Shaping a minibinder against the P2X7 receptor

Our target was a portion of P2X purinoceptor 7, an ion channel opened by extracellular ATP.

Target sequence: MIPPRNLDDENREDRLQGTETWCSCGHCTVMPTQRECLCCHEEAKIDRRRKKGSEQPTCITLKQGFQSVCLDPDVLEAAYYQFNQDYGDDITDDLINEQYRYIAYRQLVRWCWGYLGRHVRVVLPSCAVQRIRNEFPADGQYTEFLLPGED

The site combined helices and loops, and we approached it with a 63-residue helical minibinder.

Starting binder: NIENMDPDEFAEHLDFALAFRGRFSPRQRARAAELIRRYRDSKEEFPEDVREYAEYVIERLEQ

A model of the two together, with the target as the first chain:
């Protein structure tokens, strides 16, 4: 048998045109690159986590574990402090949405893979990325400053 | 605690420090760079890609 082809060979259709040819979960979105147009069903570690236990929703984002691990600000804050404690002071600082998203992406990887390897970069499914972005949106408006662009 | 990490856990700390360096105080930047150097120096050998990344992160922390 010919070795399995990578997704690029099977997906010569442009995924950037829409989700219909590649989304099985119903929650994907078109991403800036073809490689990022990924459904949670297409990543084995995430799909395995989706199917684990008695709750087997159509999308990883509908699993209660996803909500607890990736979307709960108290859980994300605790994860942040675990890393930050090595760097000293504390303080005051409430996390901002960019930091919540960063921690959430890493929490998803830990939940589905265990530890992220130092040289391995995983592409997260568009459905998971979009759900995290919807919970912790970018501050793309500059309404609070005279200058455009930055938060 | 950072000194006791395996290289994969250390790489996660590098990612964190790089991502959050703009919100670190000068003291936290110095502390982070110090801890990264201590881990680097506590290991006689570890993966070359992690070593290179650690040097990059130290450089960014000290800018």

On the target, Tyr80, Phe83, Tyr87, Tyr102 and Ile103 offered aromatic and greasy surface. An acidic loop carried Asp86, Asp89 and Asp90, while Arg106, Arg110 and Arg118 supplied positive charge.

Nothing here was made or tested at the bench; structures and binding effects alike were computed. Every mutation was in the binder, and each mutant was compared with the parent, meaning the best design up to that point.

As for our first mutant, p.Glu9Leu + p.His13Tyr + p.Arg31Gln, the binder was predicted to bind worse. In the parent, Glu9 had no steady contact, but His13 and Arg31 both touched the target's Tyr87, His13 through a hydrogen bond. The mutant had no reliable pose, so disturbance around that tyrosine was only a guess.

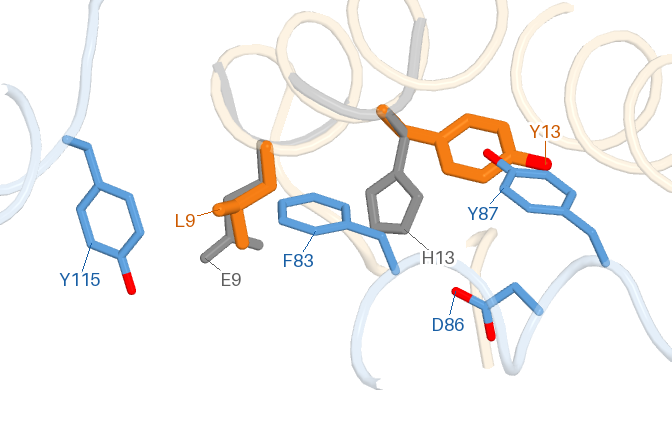
p.His13Tyr and p.Glu9Leu are overlaid on the parent's pose near target Phe83, Tyr87 and Tyr115, with old side chains gray, new ones orange and target residues blue. Throughout, dashed lines are the polar contacts of just the one model drawn; a bond that most other predictions lack is treated as absent in the text.

With p.Glu12Val + p.Leu35Lys, predicted binding suffered. Glu12 had formed a salt bridge with the target's Arg110 and lain against its Arg106, while Leu35 had rested on target Asp86 and Tyr87. No convincing complex emerged, perhaps because valine could not pair with arginine, or because lysine replaced leucine's packing poorly.

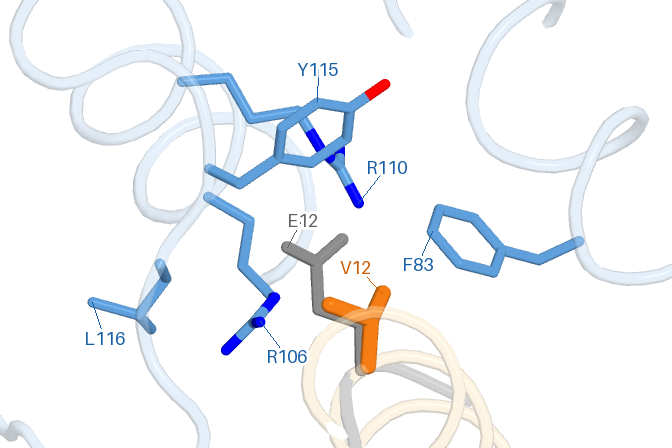
p.Glu12Val is overlaid on the parent's pose beside target Phe83, Arg106 and Arg110.

Against the target, p.Arg27Tyr + p.Arg31Gln performed worse than the parent in the prediction. Arg27 had paired with the target's Asp89, and Arg31 had hydrogen-bonded to the backbone of its Asp86. The new pose was uncertain, but removing positive charge opposite an acidic loop was a plausible cost.

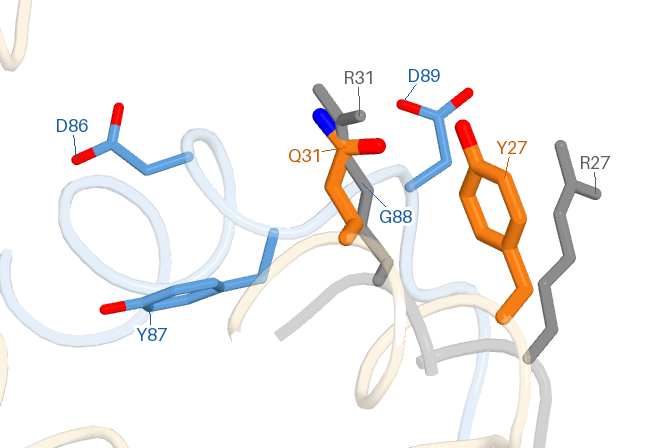
p.Arg31Gln and p.Arg27Tyr are shown with target Asp86, Tyr87 and Asp89.

Next we modeled p.Pro7Val + p.Glu12Tyr, which appeared to impair binding. Pro7 had no lasting hold on the target, whereas tyrosine removed the charge behind Glu12's salt bridge. Without a trustworthy pose, we could not separate the two effects.

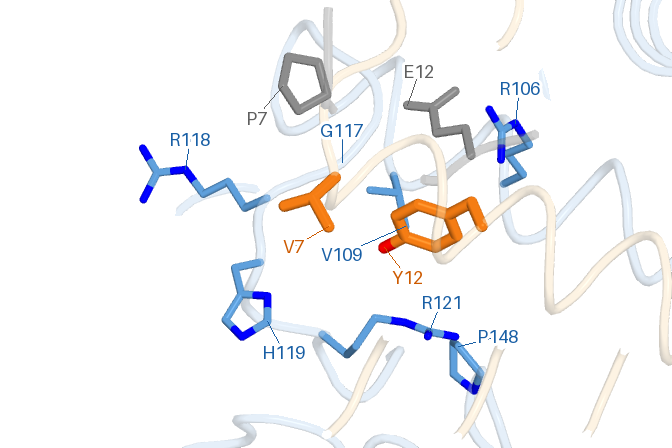
p.Glu12Tyr and p.Pro7Val are shown with target Arg106, Arg118 and His119.

As for p.Glu12Met + p.Arg23Thr + p.Pro47Ser, the binder ended up with weaker predicted binding and no dependable placement. Methionine kept roughly glutamate's reach without its charge. Threonine was probably too short for Arg23's hydrogen bond to the target's Gln99, and serine replaced a proline that had leaned on its Arg118.

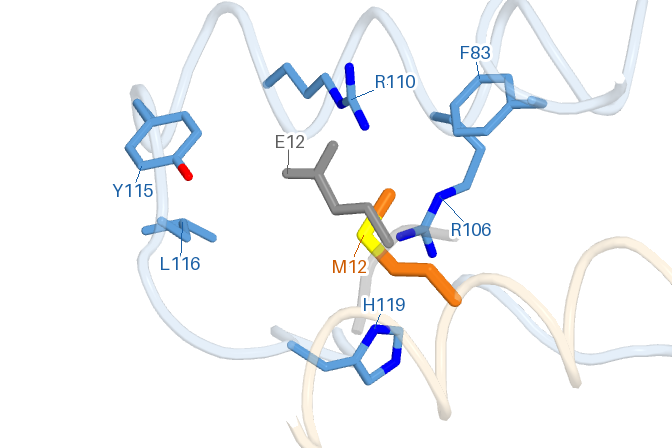
p.Glu12Met is shown with target Phe83, Arg106 and Arg110.

With p.Phe16Trp + p.Tyr53Phe, predicted binding improved greatly, and this mutant became the parent. Phe16, in the first helix, had lain against the target's Tyr80, Phe83, Asn84 and Tyr87. Trp16 kept Phe83 and instead met Ala79, Tyr102, Ile103 and Arg106, suggesting that the larger ring filled the space between the target's helices better. In the binder's third helix, Phe53 settled against target Arg118, where Tyr53 had made no steady contact. Either mutation, or both, could have earned the gain.

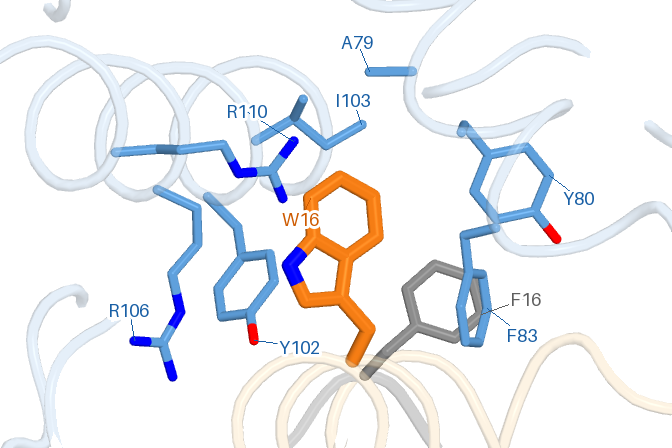
p.Phe16Trp is shown among target Ala79, Phe83, Tyr102, Ile103 and Arg106.

Against the target, p.Glu12Ala + p.Ser25Ala was predicted to perform far worse than this new parent. Glu12 had by now been pairing with both Arg106 and Arg110 of the target, while Ser25 only grazed its Asp90. The mutant could not be placed reliably, and the missing acid seemed the likelier cause.

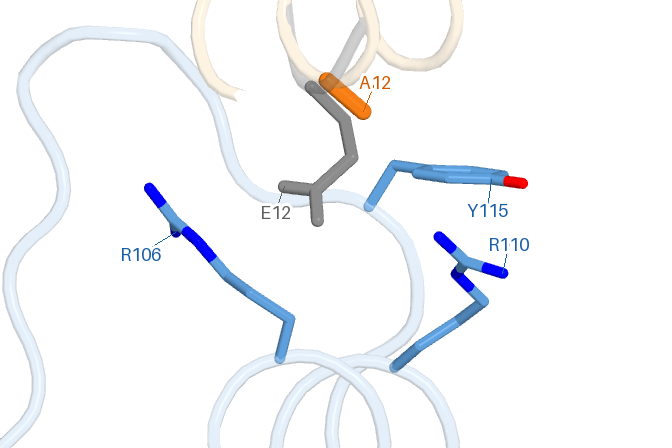
p.Glu12Ala is overlaid on the parent's pose near target Arg106, Arg110 and Tyr115.

We then modeled p.Asp8Tyr + p.Phe53Leu, which appeared to impair binding severely. Asp8 had just brushed the target loop from Tyr115 to Gly117, and Phe53 had lain against target Arg118. With no credible pose, we could only suspect crowding by tyrosine, or the loss of a flat ring beside arginine.

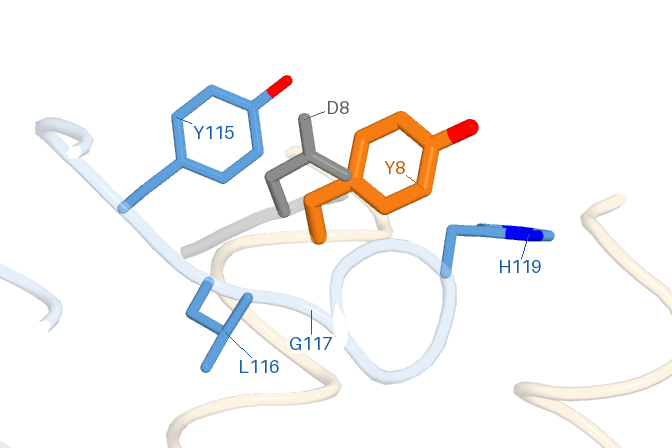
p.Asp8Tyr is shown with target Tyr115, Leu116 and Gly117.

As for p.Asn1Gly + p.Asp8Asn + p.Glu12Asp, the binder was predicted to bind better, and all three were carried forward. Gly1, like Asn1, scarcely met the target. Neutral Asn8 nestled against target Tyr115 and Gly117, and the shorter Asp12 kept the salt bridges to target Arg106 and Arg110. Elsewhere, the binder's Ser25 gained a hydrogen bond to target Asp90, and its Asp49 reached target Arg118. A snugger fit was plausible, though no single mutation could take the credit.

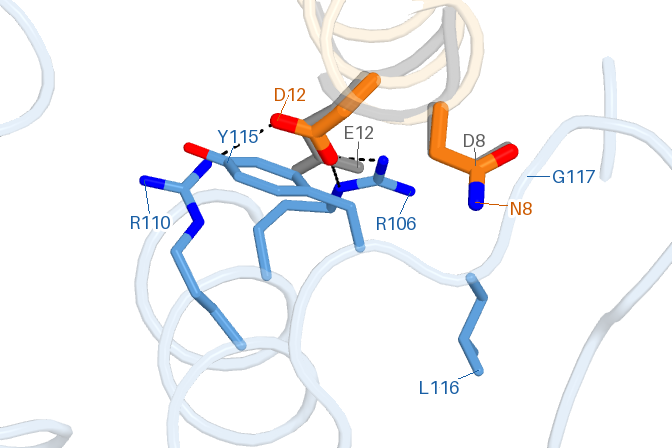
p.Glu12Asp and p.Asp8Asn are shown with target Arg106, Arg110, Tyr115 and Gly117.

With p.Asn8Tyr + p.Phe53Gln, predicted binding declined. Tyr8 kept the target's Gly117 but lost its Tyr115, and Gln53 let go of target Arg118. The binder's Asp12 and Asp49 also lost their packing against those two residues, so this whole edge seemed to loosen.

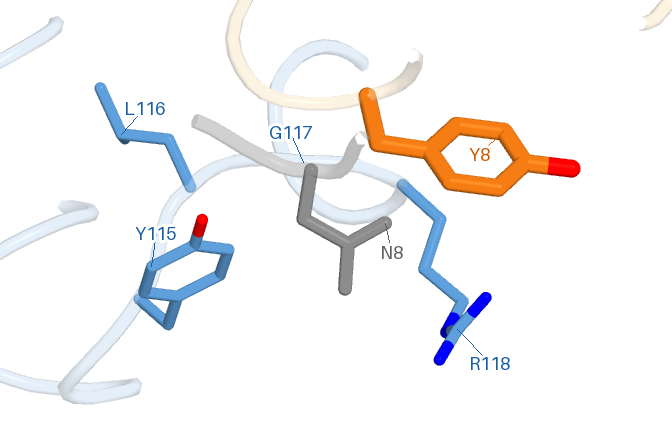
p.Asn8Tyr is shown beside target Tyr115, Gly117 and Arg118.

Against the target, p.Glu9Asn + p.Gln28Asn + p.Phe53Tyr fell far below the parent in the prediction, with no well-defined pose. Glu9 had touched target Tyr115, and Gln28 had hydrogen-bonded to the backbone of target Tyr87 and Gly88. The shorter asparagines may have fallen short, while position 53 regained the tyrosine that originally made no steady contact.

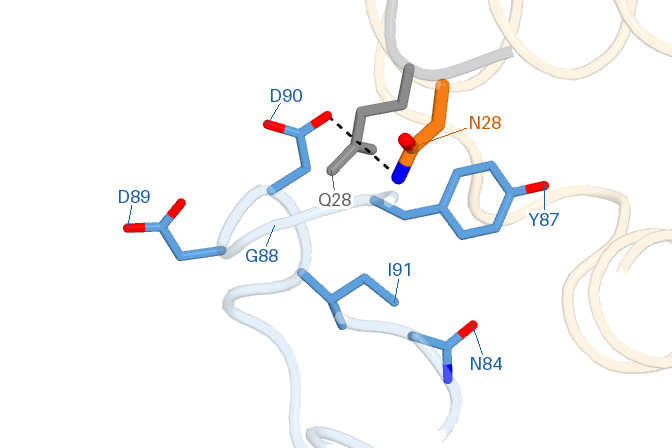
p.Gln28Asn is shown with target Tyr87, Gly88 and Asp90.

Our next model, p.Asp12His + p.Asp15Glu + p.Ala17Leu, appeared to weaken binding sharply and gave no reliable complex. Asp12 and Asp15 had both paired with the target's Arg106, and Ala17 had sat against its Phe83. Histidine removed a negative charge, and the two larger side chains may have crowded a close fit.

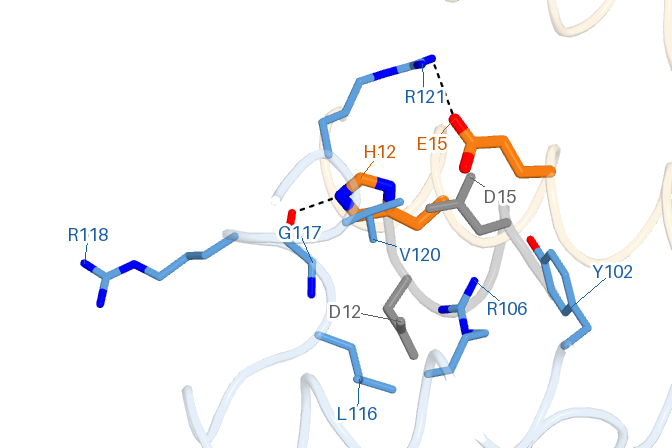
p.Asp12His and p.Asp15Glu are shown with target Tyr102, Arg106 and Arg121.

As for p.Arg23Glu + p.Leu35Met, the binder ended up far worse in predicted binding. Arg23 had hydrogen-bonded to the target's Tyr80, Gln99 and Asp93 backbone, while Leu35 had covered its Asp86 and Tyr87. The pose was unresolved, but glutamate could not donate such bonds and brought negative charge toward an acidic loop.

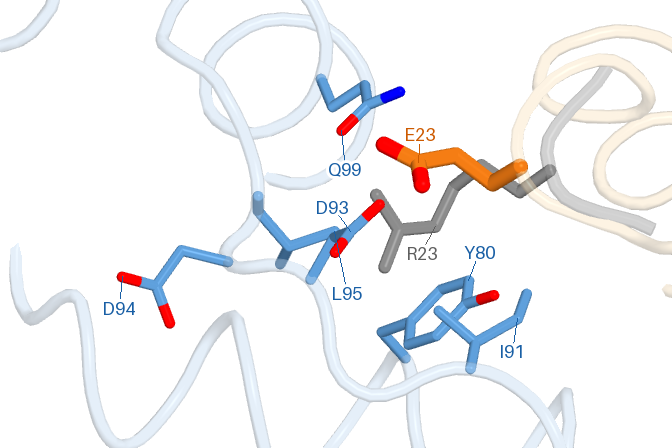
p.Arg23Glu is overlaid on the parent's pose near target Tyr80, Asp93 and Gln99.

With p.Arg23Trp + p.Gln28Arg, predicted binding suffered badly, again without a trustworthy pose. A rigid tryptophan was unlikely to reproduce Arg23's network. Arginine at 28 might have suited the target's acids in charge, yet been too long for glutamine's backbone hydrogen bonds.

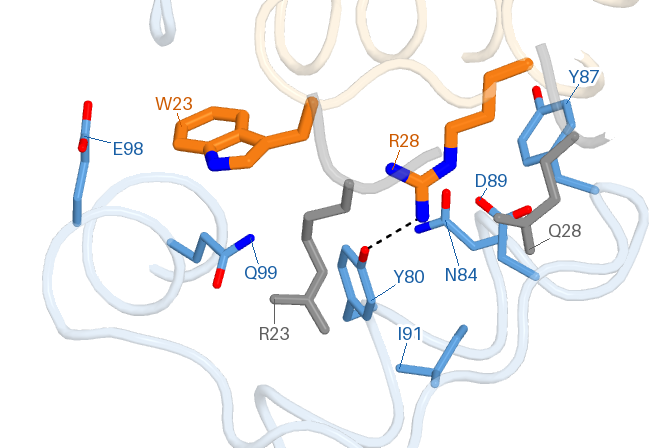
p.Arg23Trp and p.Gln28Arg are shown with target Tyr80, Tyr87, Asp89 and Gln99.

Against the target, p.Asp12Asn + p.Ala32Ser was computed to perform far worse than the parent. Asn12, similar in size but neutral, traded the salt bridges for a hydrogen bond to target Arg106. Ser32 kept alanine's contact with target Tyr87 and added a hydrogen bond, but the binder's Asn8, Ser25 and Leu35 all lost contacts. The result suggested that charge mattered at position 12, beyond shape.

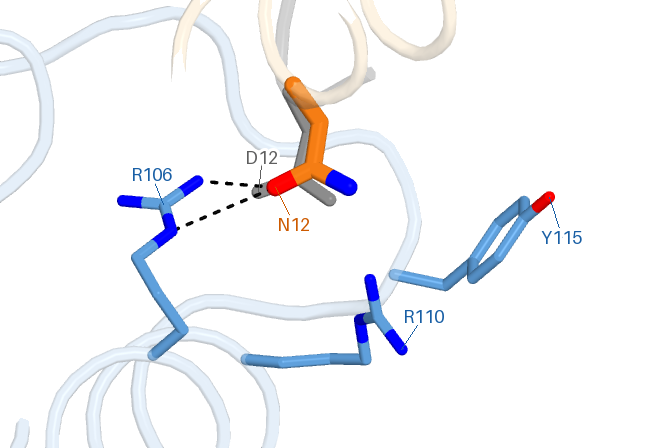
p.Asp12Asn is shown with target Arg106, Arg110 and Tyr115.

When we modeled p.Glu9Gln + p.Asp12Asn + p.Phe53His, binding appeared impaired. Gln9 lost the target's Tyr115 and His53 lost its Arg118. Asn12 again hydrogen-bonded to target Arg106 without a salt bridge, this time also touching target Leu116. New contacts from the binder's Arg23 and Pro47 apparently did not compensate.

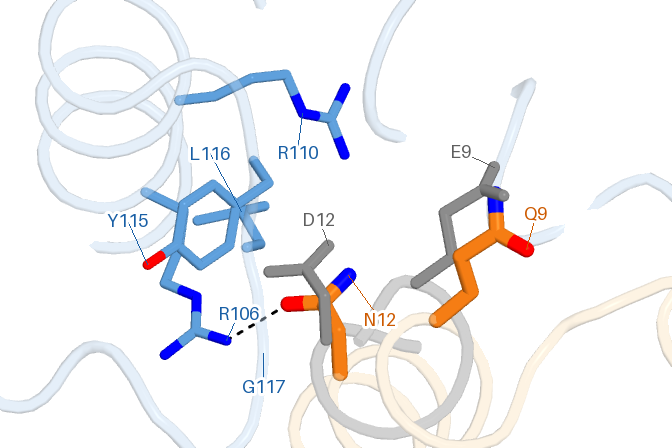
p.Asp12Asn and p.Glu9Gln are shown with target Arg106, Arg110 and Tyr115.

As for p.Glu44Pro + p.Tyr56Glu, the binder was predicted to bind better, and both were kept. Neither position had held the target before. Pro44, in a loop, still did not, and Glu56 only skimmed target Arg118, although the binder's Asn8 gained a hydrogen bond to the backbone of target Tyr115. These contacts explained little; a stiffer loop or favorable charge near the arginine may have helped.

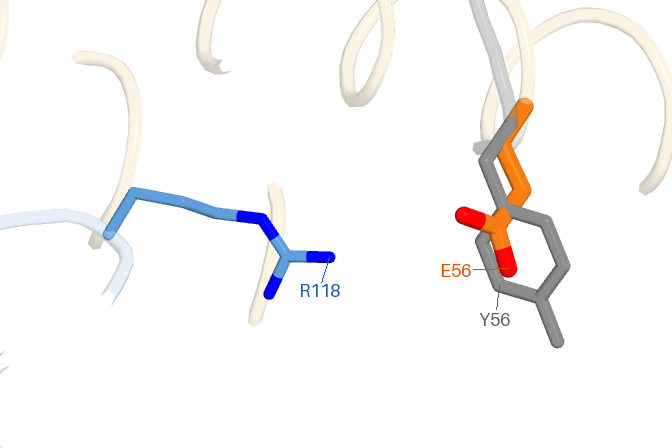
p.Tyr56Glu is shown with target Arg118.

That mutant was the best overall, with a confidently modeled interface and far better predicted binding than the start. It carried p.Asn1Gly + p.Asp8Asn + p.Glu12Asp + p.Phe16Trp + p.Glu44Pro + p.Tyr53Phe + p.Tyr56Glu.

Final binder: GIENMDPNEFADHLDWALAFRGRFSPRQRARAAELIRRYRDSKPEFPEDVREFAEEVIERLEQ

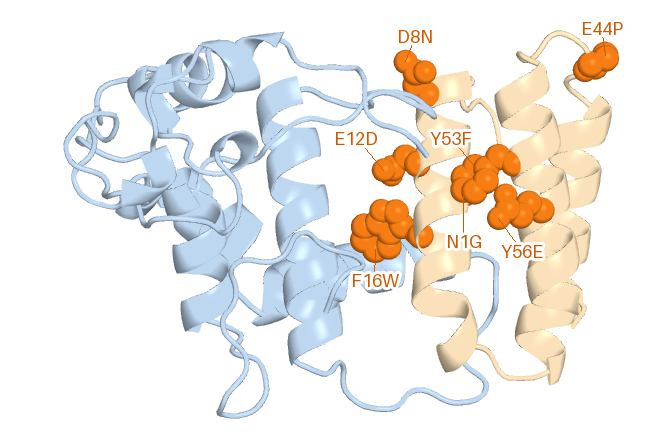
The final complex is shown with the target pale blue, the binder pale orange and side chains that differ from the start as orange spheres.

So what did this target want? Remembering that mutations always came in groups, the predictions favored an aromatic core, with binder Trp16 and Phe20 against the target's helices around Phe83, Tyr102 and Ile103. Beside it, they favored acids at binder positions 12 and 15, facing target Arg106. Around target Tyr87, the best design retained His13, Phe24, Arg31, Ala32 and Leu35. Toward the target's acidic loop, the models preferred hydrogen-bond donors with the right reach, namely Arg23 and Gln28, with Arg27 supplying a salt bridge. At the other edge, they favored a compact, neutral Asn8 by target Tyr115 and Phe53 against target Arg118.

The things to avoid, by these predictions, were losing the acid at position 12, putting tyrosine at 8, replacing Arg23 or Gln28, and swapping Phe53 for an aliphatic or more polar side chain.